Biochemist: What surface of the target, a Paenibacillus CMP deaminase, does this nanobody cover?

The target sequence is MSQDELFMREAIKLSKLAVEHGNEPFGAILVKDGEIVFTNENQIYSATDPTFHAEAGLLRRFCEETHITDLHEYTLYSSCEPCYMCSGAMVWTNVGRLVYSASNMELCSILGEQGSPCSQIVFENSHHKPDITAGILREESLSILAAYFSHNTKG

The starting nanobody is QVQLVESGGGSVQAGGSLRLSCAASGKTSSIYIMGWFRQAPGKEREGVAALRVPSGITYYADSVKGRFTVSLDNAKNTVYLQMNSLKPEDTALYYCAALSLSQYQSPLRFLASYWGQGTQVTVSA

Here is the predicted structure of the unmutated complex.
């Protein structure tokens, strides 16, 4: 019932909506001053764009729409740890805080792949690092990821 | 650069079998998913069967599950599709596809980095 849990549930709802819309199970929201100010879901298939991840797509759309480019007062909630690309986008937009649910190591385990602490690698080698809170509602996100990648063959 | 070459297509009666092959050549070291898509006239291309290269985990469309088997010969960089109990609705142009850049995509819906030329499978009643 923490505020982080309430916001993460919204990101997780978006991850489910992404699947309903024919995309991968990833969702993200942007929060400022306790209010959701922007949302995005994975759109790689519907946009035919392999870079249209929930996080990077959120940041691109938000900056374009609002003309705000410094996000140090913002918190990004993601249903899964950002990959290398999305972590880099957070560096370039100066995101103040990152909250994520499932880790990349956990997702890669579901995929049968060797994982990495991908966001940490990027942030430790960059001029900026958001404050990070990991693992919020992780079991809920992992259940969705496992169901999708183990059984989901929808076209 | 990776090149994918399919073979093994042809005509067969309903109930018959065919085995498709897809040989990958070039810089194959970072292929994460290899799989088969098919496209019948007037229809959208659909994923049929695929596997994750590092783990060997396989995936099948519901329409072919139990009838088709995908496998990989790592030494030859060749993926196979064994198609048994073929039906007229399996008639399509079958494409081999590979994803080399990101492991995070679905095996039956991935945005392929590389495509083969396609091989025709025709199943007559």
């Amino acid at each position: 019932m923490s505020q982080d849990e309430l916001f993460m549930r919204e990101a997780i709802k978006l991850s489910k909506l992404a699947v309903e819309h024919g995309n991968e199970p990833f969702g993200a929201i942007l929060v400022k001053d306790g209010e959701i100010v922007f949302t995005n879901e994975n759109q790689i298939y519907s946009a035919t764009d392999p870079t249209f991840h929930a996080e990077a797509g959120l940041l691109r759309r938000f900056c374009e729409e609002t003309h705000i480019t410094d996000l140090h007062e913002y918190t990004l909630y993601s249903s899964c740890e950002p990959c290398y690309m999305c972590s880099g986008a957070m560096v370039w937009t100066n995101v103040g805080r990152l909250v994520y649910s499932a880790s990349n190591m956990e997702l890669c385990s579901i995929l049968g792949e060797q994982g990495s602490p991908c966001s940490q690698i990027v942030f430790e080698n960059s001029h900026h690092k958001p404050d990070i809170t990991a693992g919020i509602l992780r079991e809920e996100s992992l259940s969705i990821l496992a169901a999708y990648f183990s059984h989901n063959t929808k076209g | 650069q990776v090149q994918l070459v399919e073979s093994g297509g042809g005509s067969v009666q309903a109930g018959g079998s065919l085995r498709l092959s897809c040989a990958a050549s070039g810089k194959t070291s970072s292929i994460y998913i290899m799989g088969w898509f098919r496209q019948a006239p007037g229809k959208e291309r659909e994923g049929v069967a695929a596997l994750r290269v590092p783990s060997g985990i396989t995936y099948y469309a519901d329409s072919v599950k139990g009838r088709f088997t995908v496998s990989l010969d790592n030494a030859k960089n060749t993926v196979y599709l064994q198609m048994n109990s073929l039906k007229p609705e399996d008639t399509a142009l079958y494409y081999c596809a590979a994803l080399s850049l990101s492991q995070y995509q679905s095996p039956l819906r991935f945005l392929a980095s590389y495509w083969g030329q396609g091989t025709q499978v025709t199943v007559s009643a």

Structural biologist: A patch of helices and loops. CDR3 lies against the target's Glu24, Tyr45, Leu107 and Tyr148, while CDR2 meets its Leu111 to Glu113. Numbering is sequential along each chain, with no antibody scheme. All structures and effects here are predicted, and none rests on measured binding.

Biochemist: Each trial mutates the parent sequence, the best nanobody so far. How does p.Tyr104Val fare against it?

Structural biologist: Worse, by prediction. In CDR3, Tyr104 hydrogen-bonds to the target's Asn104 and rests against that residue and Leu107. Valine lacks both the reach and the hydroxyl, which may be why no reliable binding arrangement emerges.

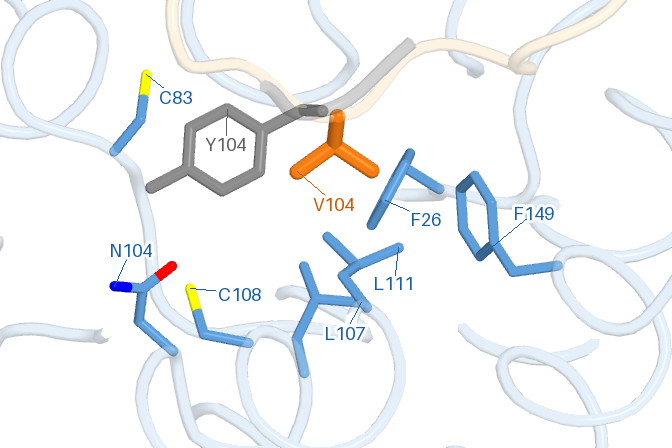
Close-up of p.Tyr104Val near the target's Asn104 and Leu107, with the old side chain gray, the new one orange and target residues blue. These views use one predicted model apiece and draw its polar contacts as dashes; some don't hold up in repeat predictions, and the text doesn't count them.

Biochemist: Would p.Pro54Ser make a stronger or weaker binder?

Structural biologist: Neither; predicted binding is comparable. This CDR2 proline only grazes the target's Glu113, whereas serine hydrogen-bonds to it and to the Gly112 backbone. The extra bonds bring no clear gain, so proline stays.

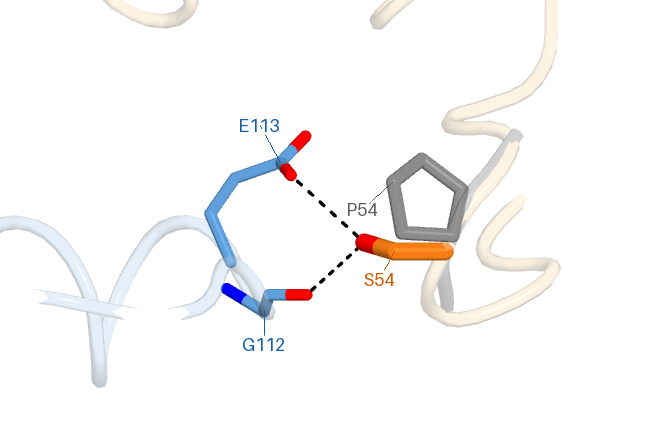
p.Pro54Ser beside the target's Gly112 and Glu113.

Biochemist: Does p.Arg109Ser weaken or strengthen binding?

Structural biologist: It weakens it, as modelled. Arg109 in CDR3 hydrogen-bonds to the target's Gly22 backbone and lies against Tyr45. Serine is probably too short to do the same, and the variant's placement becomes uncertain.

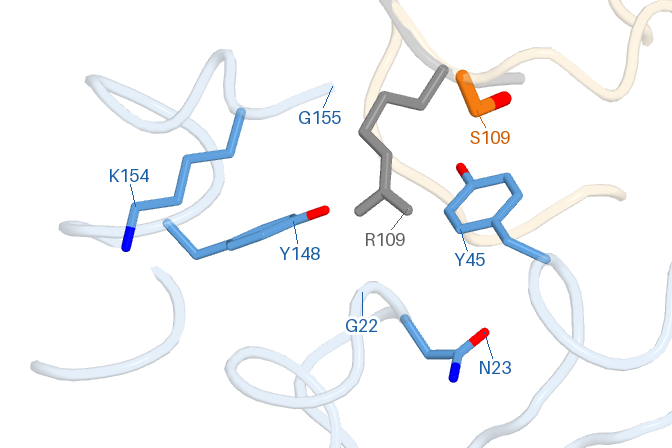
p.Arg109Ser laid onto the parent's pose, near the target's Gly22 and Tyr45.

Biochemist: Does p.Ser106Lys impair binding?

Structural biologist: Yes, in the prediction. Ser106 in CDR3 makes backbone hydrogen bonds with the target's Glu24 and Tyr45 and touches Tyr148. A long, charged lysine may fit poorly there, though no dependable pose shows how.

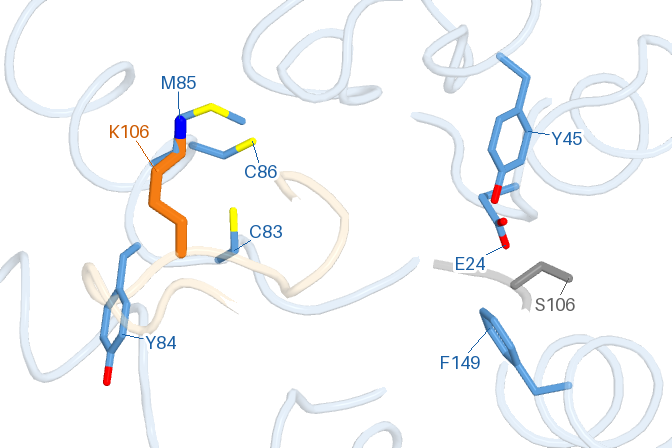
p.Ser106Lys laid onto the parent's pose, near the target's Glu24, Tyr45 and Phe149.

Biochemist: Does p.Ser106Ile leave binding unchanged?

Structural biologist: No, predicted binding drops, again without a trustworthy pose. Isoleucine branches close to the main chain and might disturb those backbone bonds.

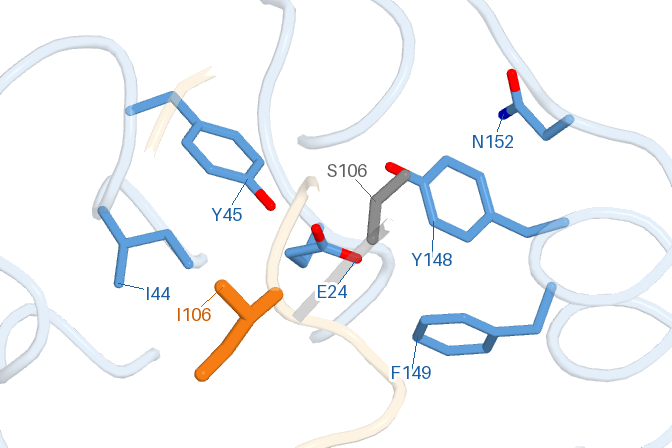
p.Ser106Ile laid onto the parent's pose, near the target's Glu24, Tyr45 and Tyr148.

Biochemist: Consider p.Tyr32Arg. Does it raise, lower or preserve binding?

Structural biologist: It is expected to preserve it. Either side chain at this CDR1 position merely brushes the target's Glu113, and arginine forms no salt bridge. Tyrosine stays.

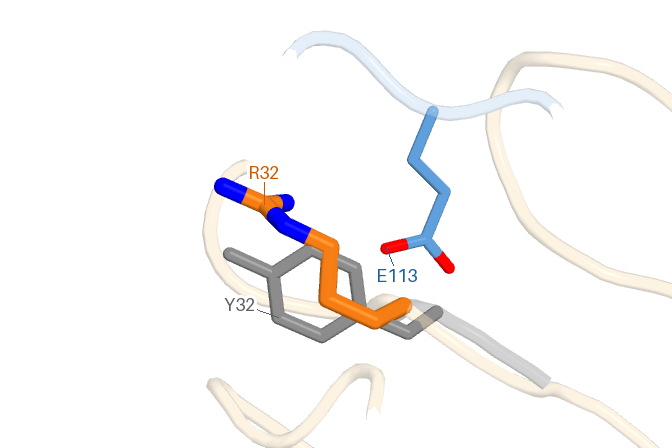
p.Tyr32Arg near the target's Glu113.

Biochemist: How does p.Ser106His compare with the parent sequence?

Structural biologist: It is predicted to fare far better. Histidine keeps the backbone bonds to the target's Glu24 and Tyr45 and nestles against Phe149 as well as Tyr148. Its flat ring plausibly suits these aromatic neighbours better than lysine or isoleucine does. Elsewhere, the nanobody's Ile57 and Tyr59 meet the target's His151, and its Arg109 hydrogen-bonds to Tyr148. His106 is carried forward.

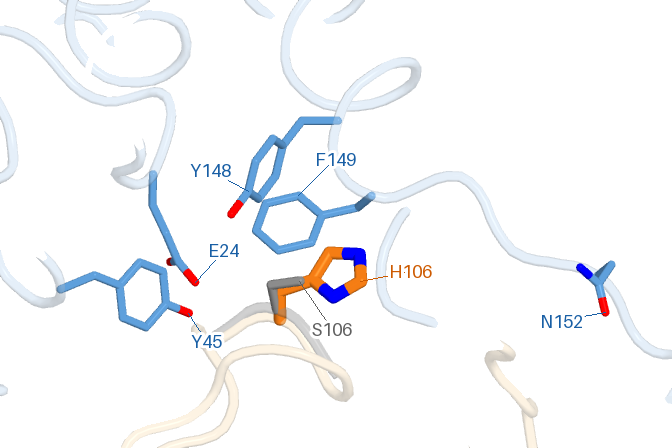
p.Ser106His among the target's Glu24, Tyr45, Tyr148 and Phe149.

Biochemist: With the nanobody's p.Leu111Pro, is the binder stronger or weaker?

Structural biologist: Far weaker, by prediction, with no credible placement. This CDR3 leucine sits against the target's Tyr45, Thr48 and Pro50. Proline probably gives up that hydrophobic contact and may distort the loop.

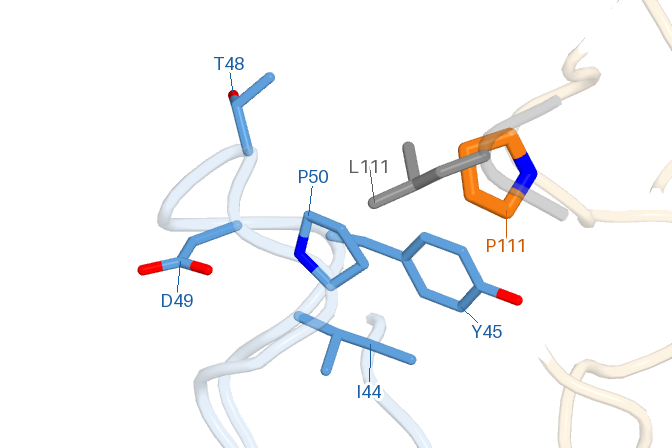
p.Leu111Pro near the target's Tyr45, Thr48 and Pro50.

Biochemist: Does p.Ile57Tyr weaken or strengthen binding?

Structural biologist: It strengthens predicted binding. Isoleucine at this CDR2 position touches only the target's His151, while tyrosine also reaches Leu111, Gly112 and Lys154. The broad ring seems to bridge two stretches of the target, outweighing the loss of the bond from the nanobody's Arg109 to Tyr148. Tyr57 joins the parent sequence.

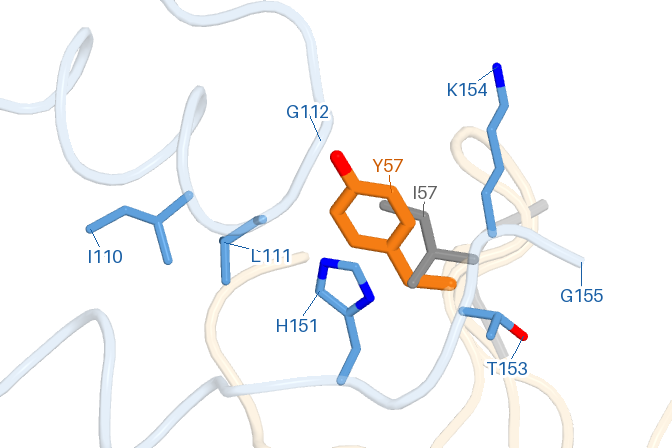
p.Ile57Tyr among the target's Leu111, Gly112, His151 and Lys154.

Biochemist: Does p.Tyr57Arg impair binding?

Structural biologist: Yes, as computed. Arginine still touches the target's Leu111, Gly112 and His151 and adds a hydrogen bond to the Ile110 backbone. But contact with Lys154 goes, as does the bond from the nanobody's Thr58 to the target's Thr153 backbone. A flexible, charged chain appears a poor substitute for the ring.

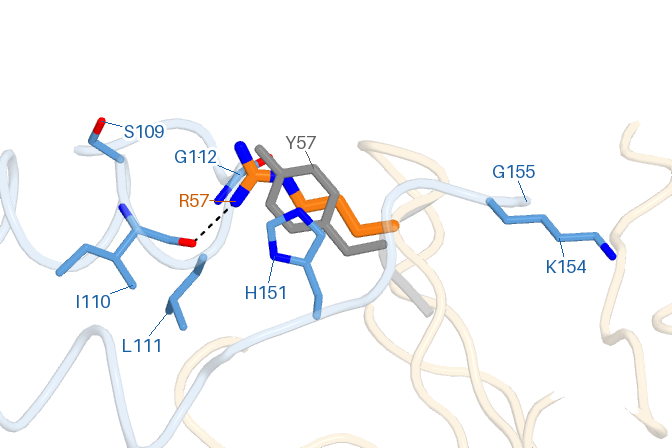
p.Tyr57Arg near the target's Ile110, Leu111, Gly112 and His151.

Biochemist: Does p.Tyr59Ile leave binding unchanged?

Structural biologist: No, modelled binding falls sharply. Tyr59 in CDR2 hydrogen-bonds to the target's Phe149 backbone and lies along Ser150 and His151. Isoleucine scarcely reaches Ser150, so the ring and its hydroxyl may both matter.

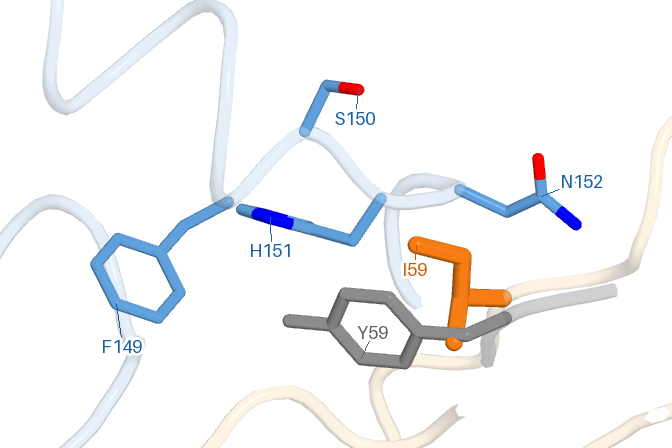
p.Tyr59Ile beside the target's Phe149, Ser150 and His151.

Biochemist: Take p.Arg109Lys. Does it raise, lower or preserve binding?

Structural biologist: It preserves it in the prediction. Lysine, also long and positive, keeps the bond to the target's Gly22 backbone and the contact with Tyr45. With no gain, arginine stays.

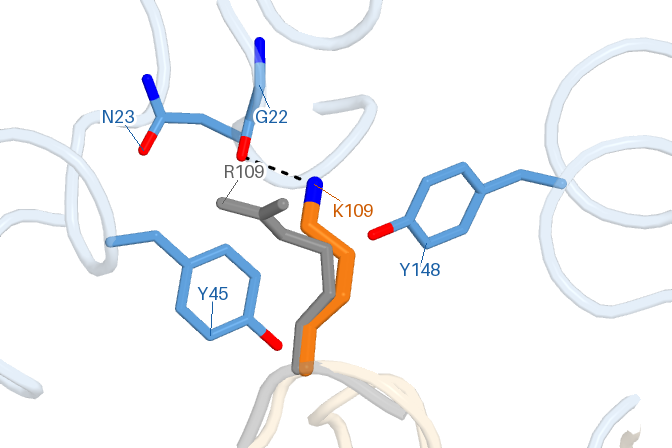
p.Arg109Lys near the target's Gly22 and Tyr45.

Biochemist: How does p.Arg109Tyr fare?

Structural biologist: About equally, as modelled. Tyrosine rests on the target's Tyr45 without the Gly22 bond, so that bond and the charge look dispensable. Elsewhere, the nanobody's Arg52 loses its salt bridge to the target's Glu113, and its Thr58 trades a bond to the Thr153 backbone for one to Asn152.

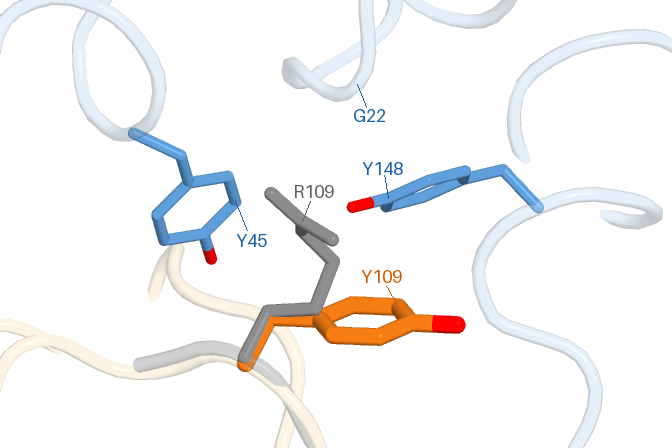
p.Arg109Tyr near the target's Gly22 and Tyr45.

Biochemist: Would p.Arg109His give a stronger or weaker binder?

Structural biologist: Neither, by prediction. Another ring lies against the target's Tyr45, and again the Gly22 bond and the nanobody's Arg52 salt bridge vanish at no evident cost.

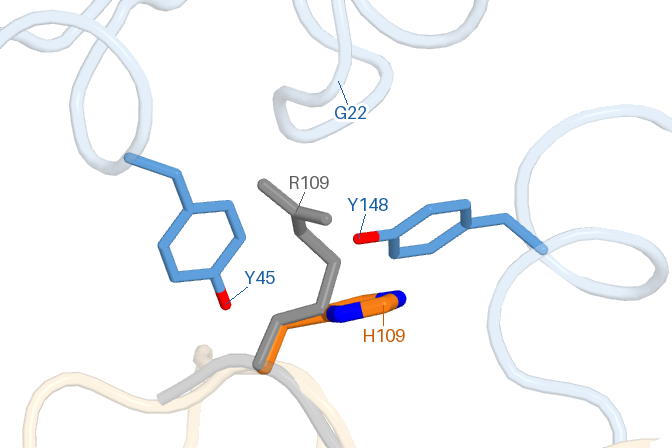
p.Arg109His near the target's Gly22 and Tyr45.

Biochemist: Does p.Arg109Asn weaken or strengthen binding?

Structural biologist: It weakens computed binding. Asparagine loses the bond to the target's Gly22 and still touches Tyr45, just as the rings do, so contacts alone don't explain this. Given serine's result too, I infer that small polar side chains cover Tyr45 too poorly.

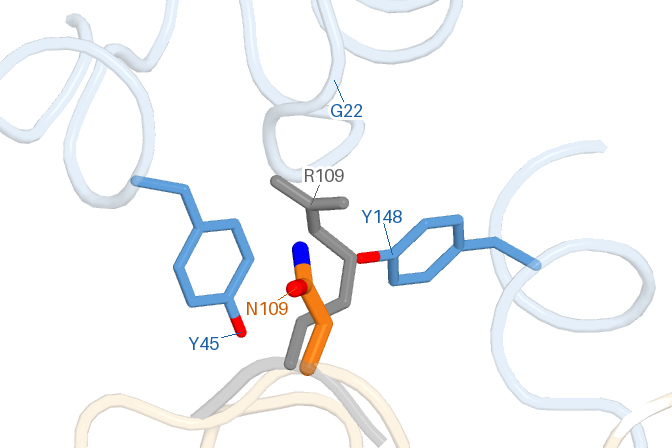
p.Arg109Asn near the target's Gly22 and Tyr45.

Biochemist: Does p.Tyr57Lys impair binding?

Structural biologist: Yes, predicted binding is greatly impaired. Lysine bonds to the target's Ile110 backbone and touches Thr153, but abandons the surface tyrosine covers. The nanobody's Thr58 loses its bonds to the target's Asn152 and Thr153, and its Tyr59 leaves Ser150. Position 57 apparently helps seat its CDR2 neighbours.

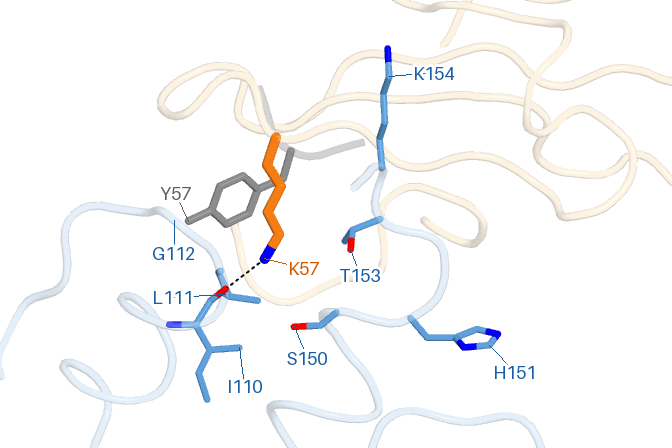
p.Tyr57Lys near the target's Ile110, His151 and Thr153.

Biochemist: On the current parent sequence, does p.Pro54Ser leave binding unchanged?

Structural biologist: No, predicted binding goes up. Proline now rests against the target's Glu113, and serine replaces that contact with hydrogen bonds to Glu113 and the Gly112 backbone. The same bonds brought no gain earlier, so they don't explain the difference, though His106 and Tyr57 may provide a setting where they count. Ser54 is kept.

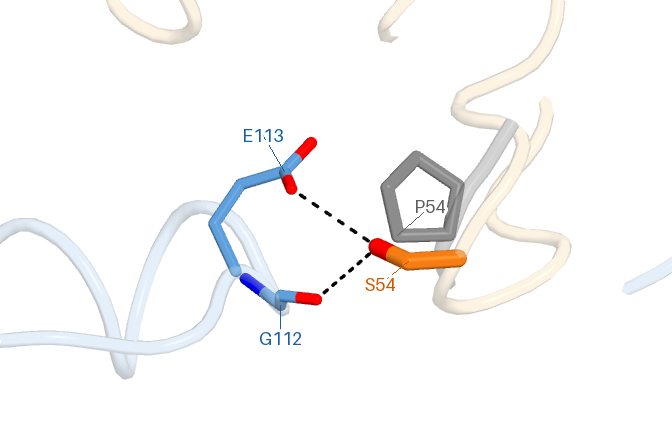
p.Pro54Ser beside the target's Gly112 and Glu113.

Biochemist: Consider p.Gln103Met. Does it raise, lower or preserve binding?

Structural biologist: It is predicted to preserve it. Glutamine in CDR3 touches the target's Glu113, and methionine also reaches Cys108. The nanobody's Thr58 loses its bond to the target's Thr153, perhaps offsetting that. Glutamine stays.

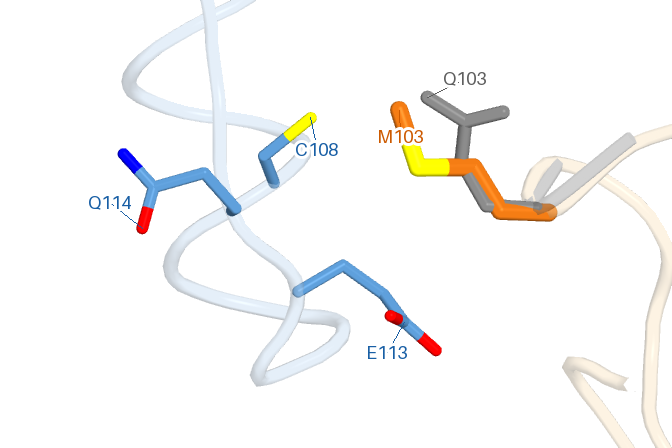
p.Gln103Met near the target's Cys108 and Glu113.

Biochemist: Which design is best overall?

Structural biologist: The one carrying p.Pro54Ser + p.Ile57Tyr + p.Ser106His. It is predicted to bind far better than the starting nanobody, with a confidently modelled interface.

Its sequence is QVQLVESGGGSVQAGGSLRLSCAASGKTSSIYIMGWFRQAPGKEREGVAALRVSSGYTYYADSVKGRFTVSLDNAKNTVYLQMNSLKPEDTALYYCAALSLSQYQHPLRFLASYWGQGTQVTVSA

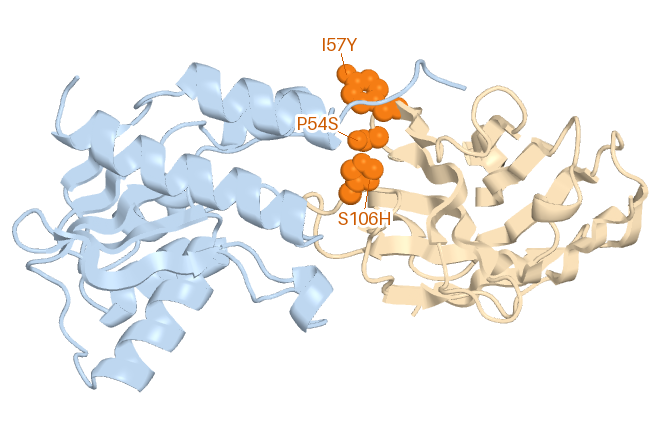
The final complex, with the target pale blue, the nanobody pale orange and the side chains that differ from the start as orange spheres.

Biochemist: What does this target want from a binder?

Structural biologist: The predictions favor rings and hydrophobic contact in two loops. In CDR3, that means histidine at 106 against the target's Tyr148 and Phe149, tyrosine at 104 against its Asn104 and Leu107, and leucine at 111 against its Tyr45 and Pro50. Position 109 accepts a long or ring-shaped side chain on Tyr45.

In CDR2, they favor tyrosines at 57 and 59 around the target's His151 and, with His106 and Tyr57 present, serine at 54 bonding to its Gly112 and Glu113. The nanobody's positions 32 and 103 each tolerate the one alternative tried.

The predictions disfavor lysine or isoleucine at 106, positive side chains at 57, small polar ones at 109, proline at 111, and branched aliphatic replacements for the tyrosines at 59 and 104.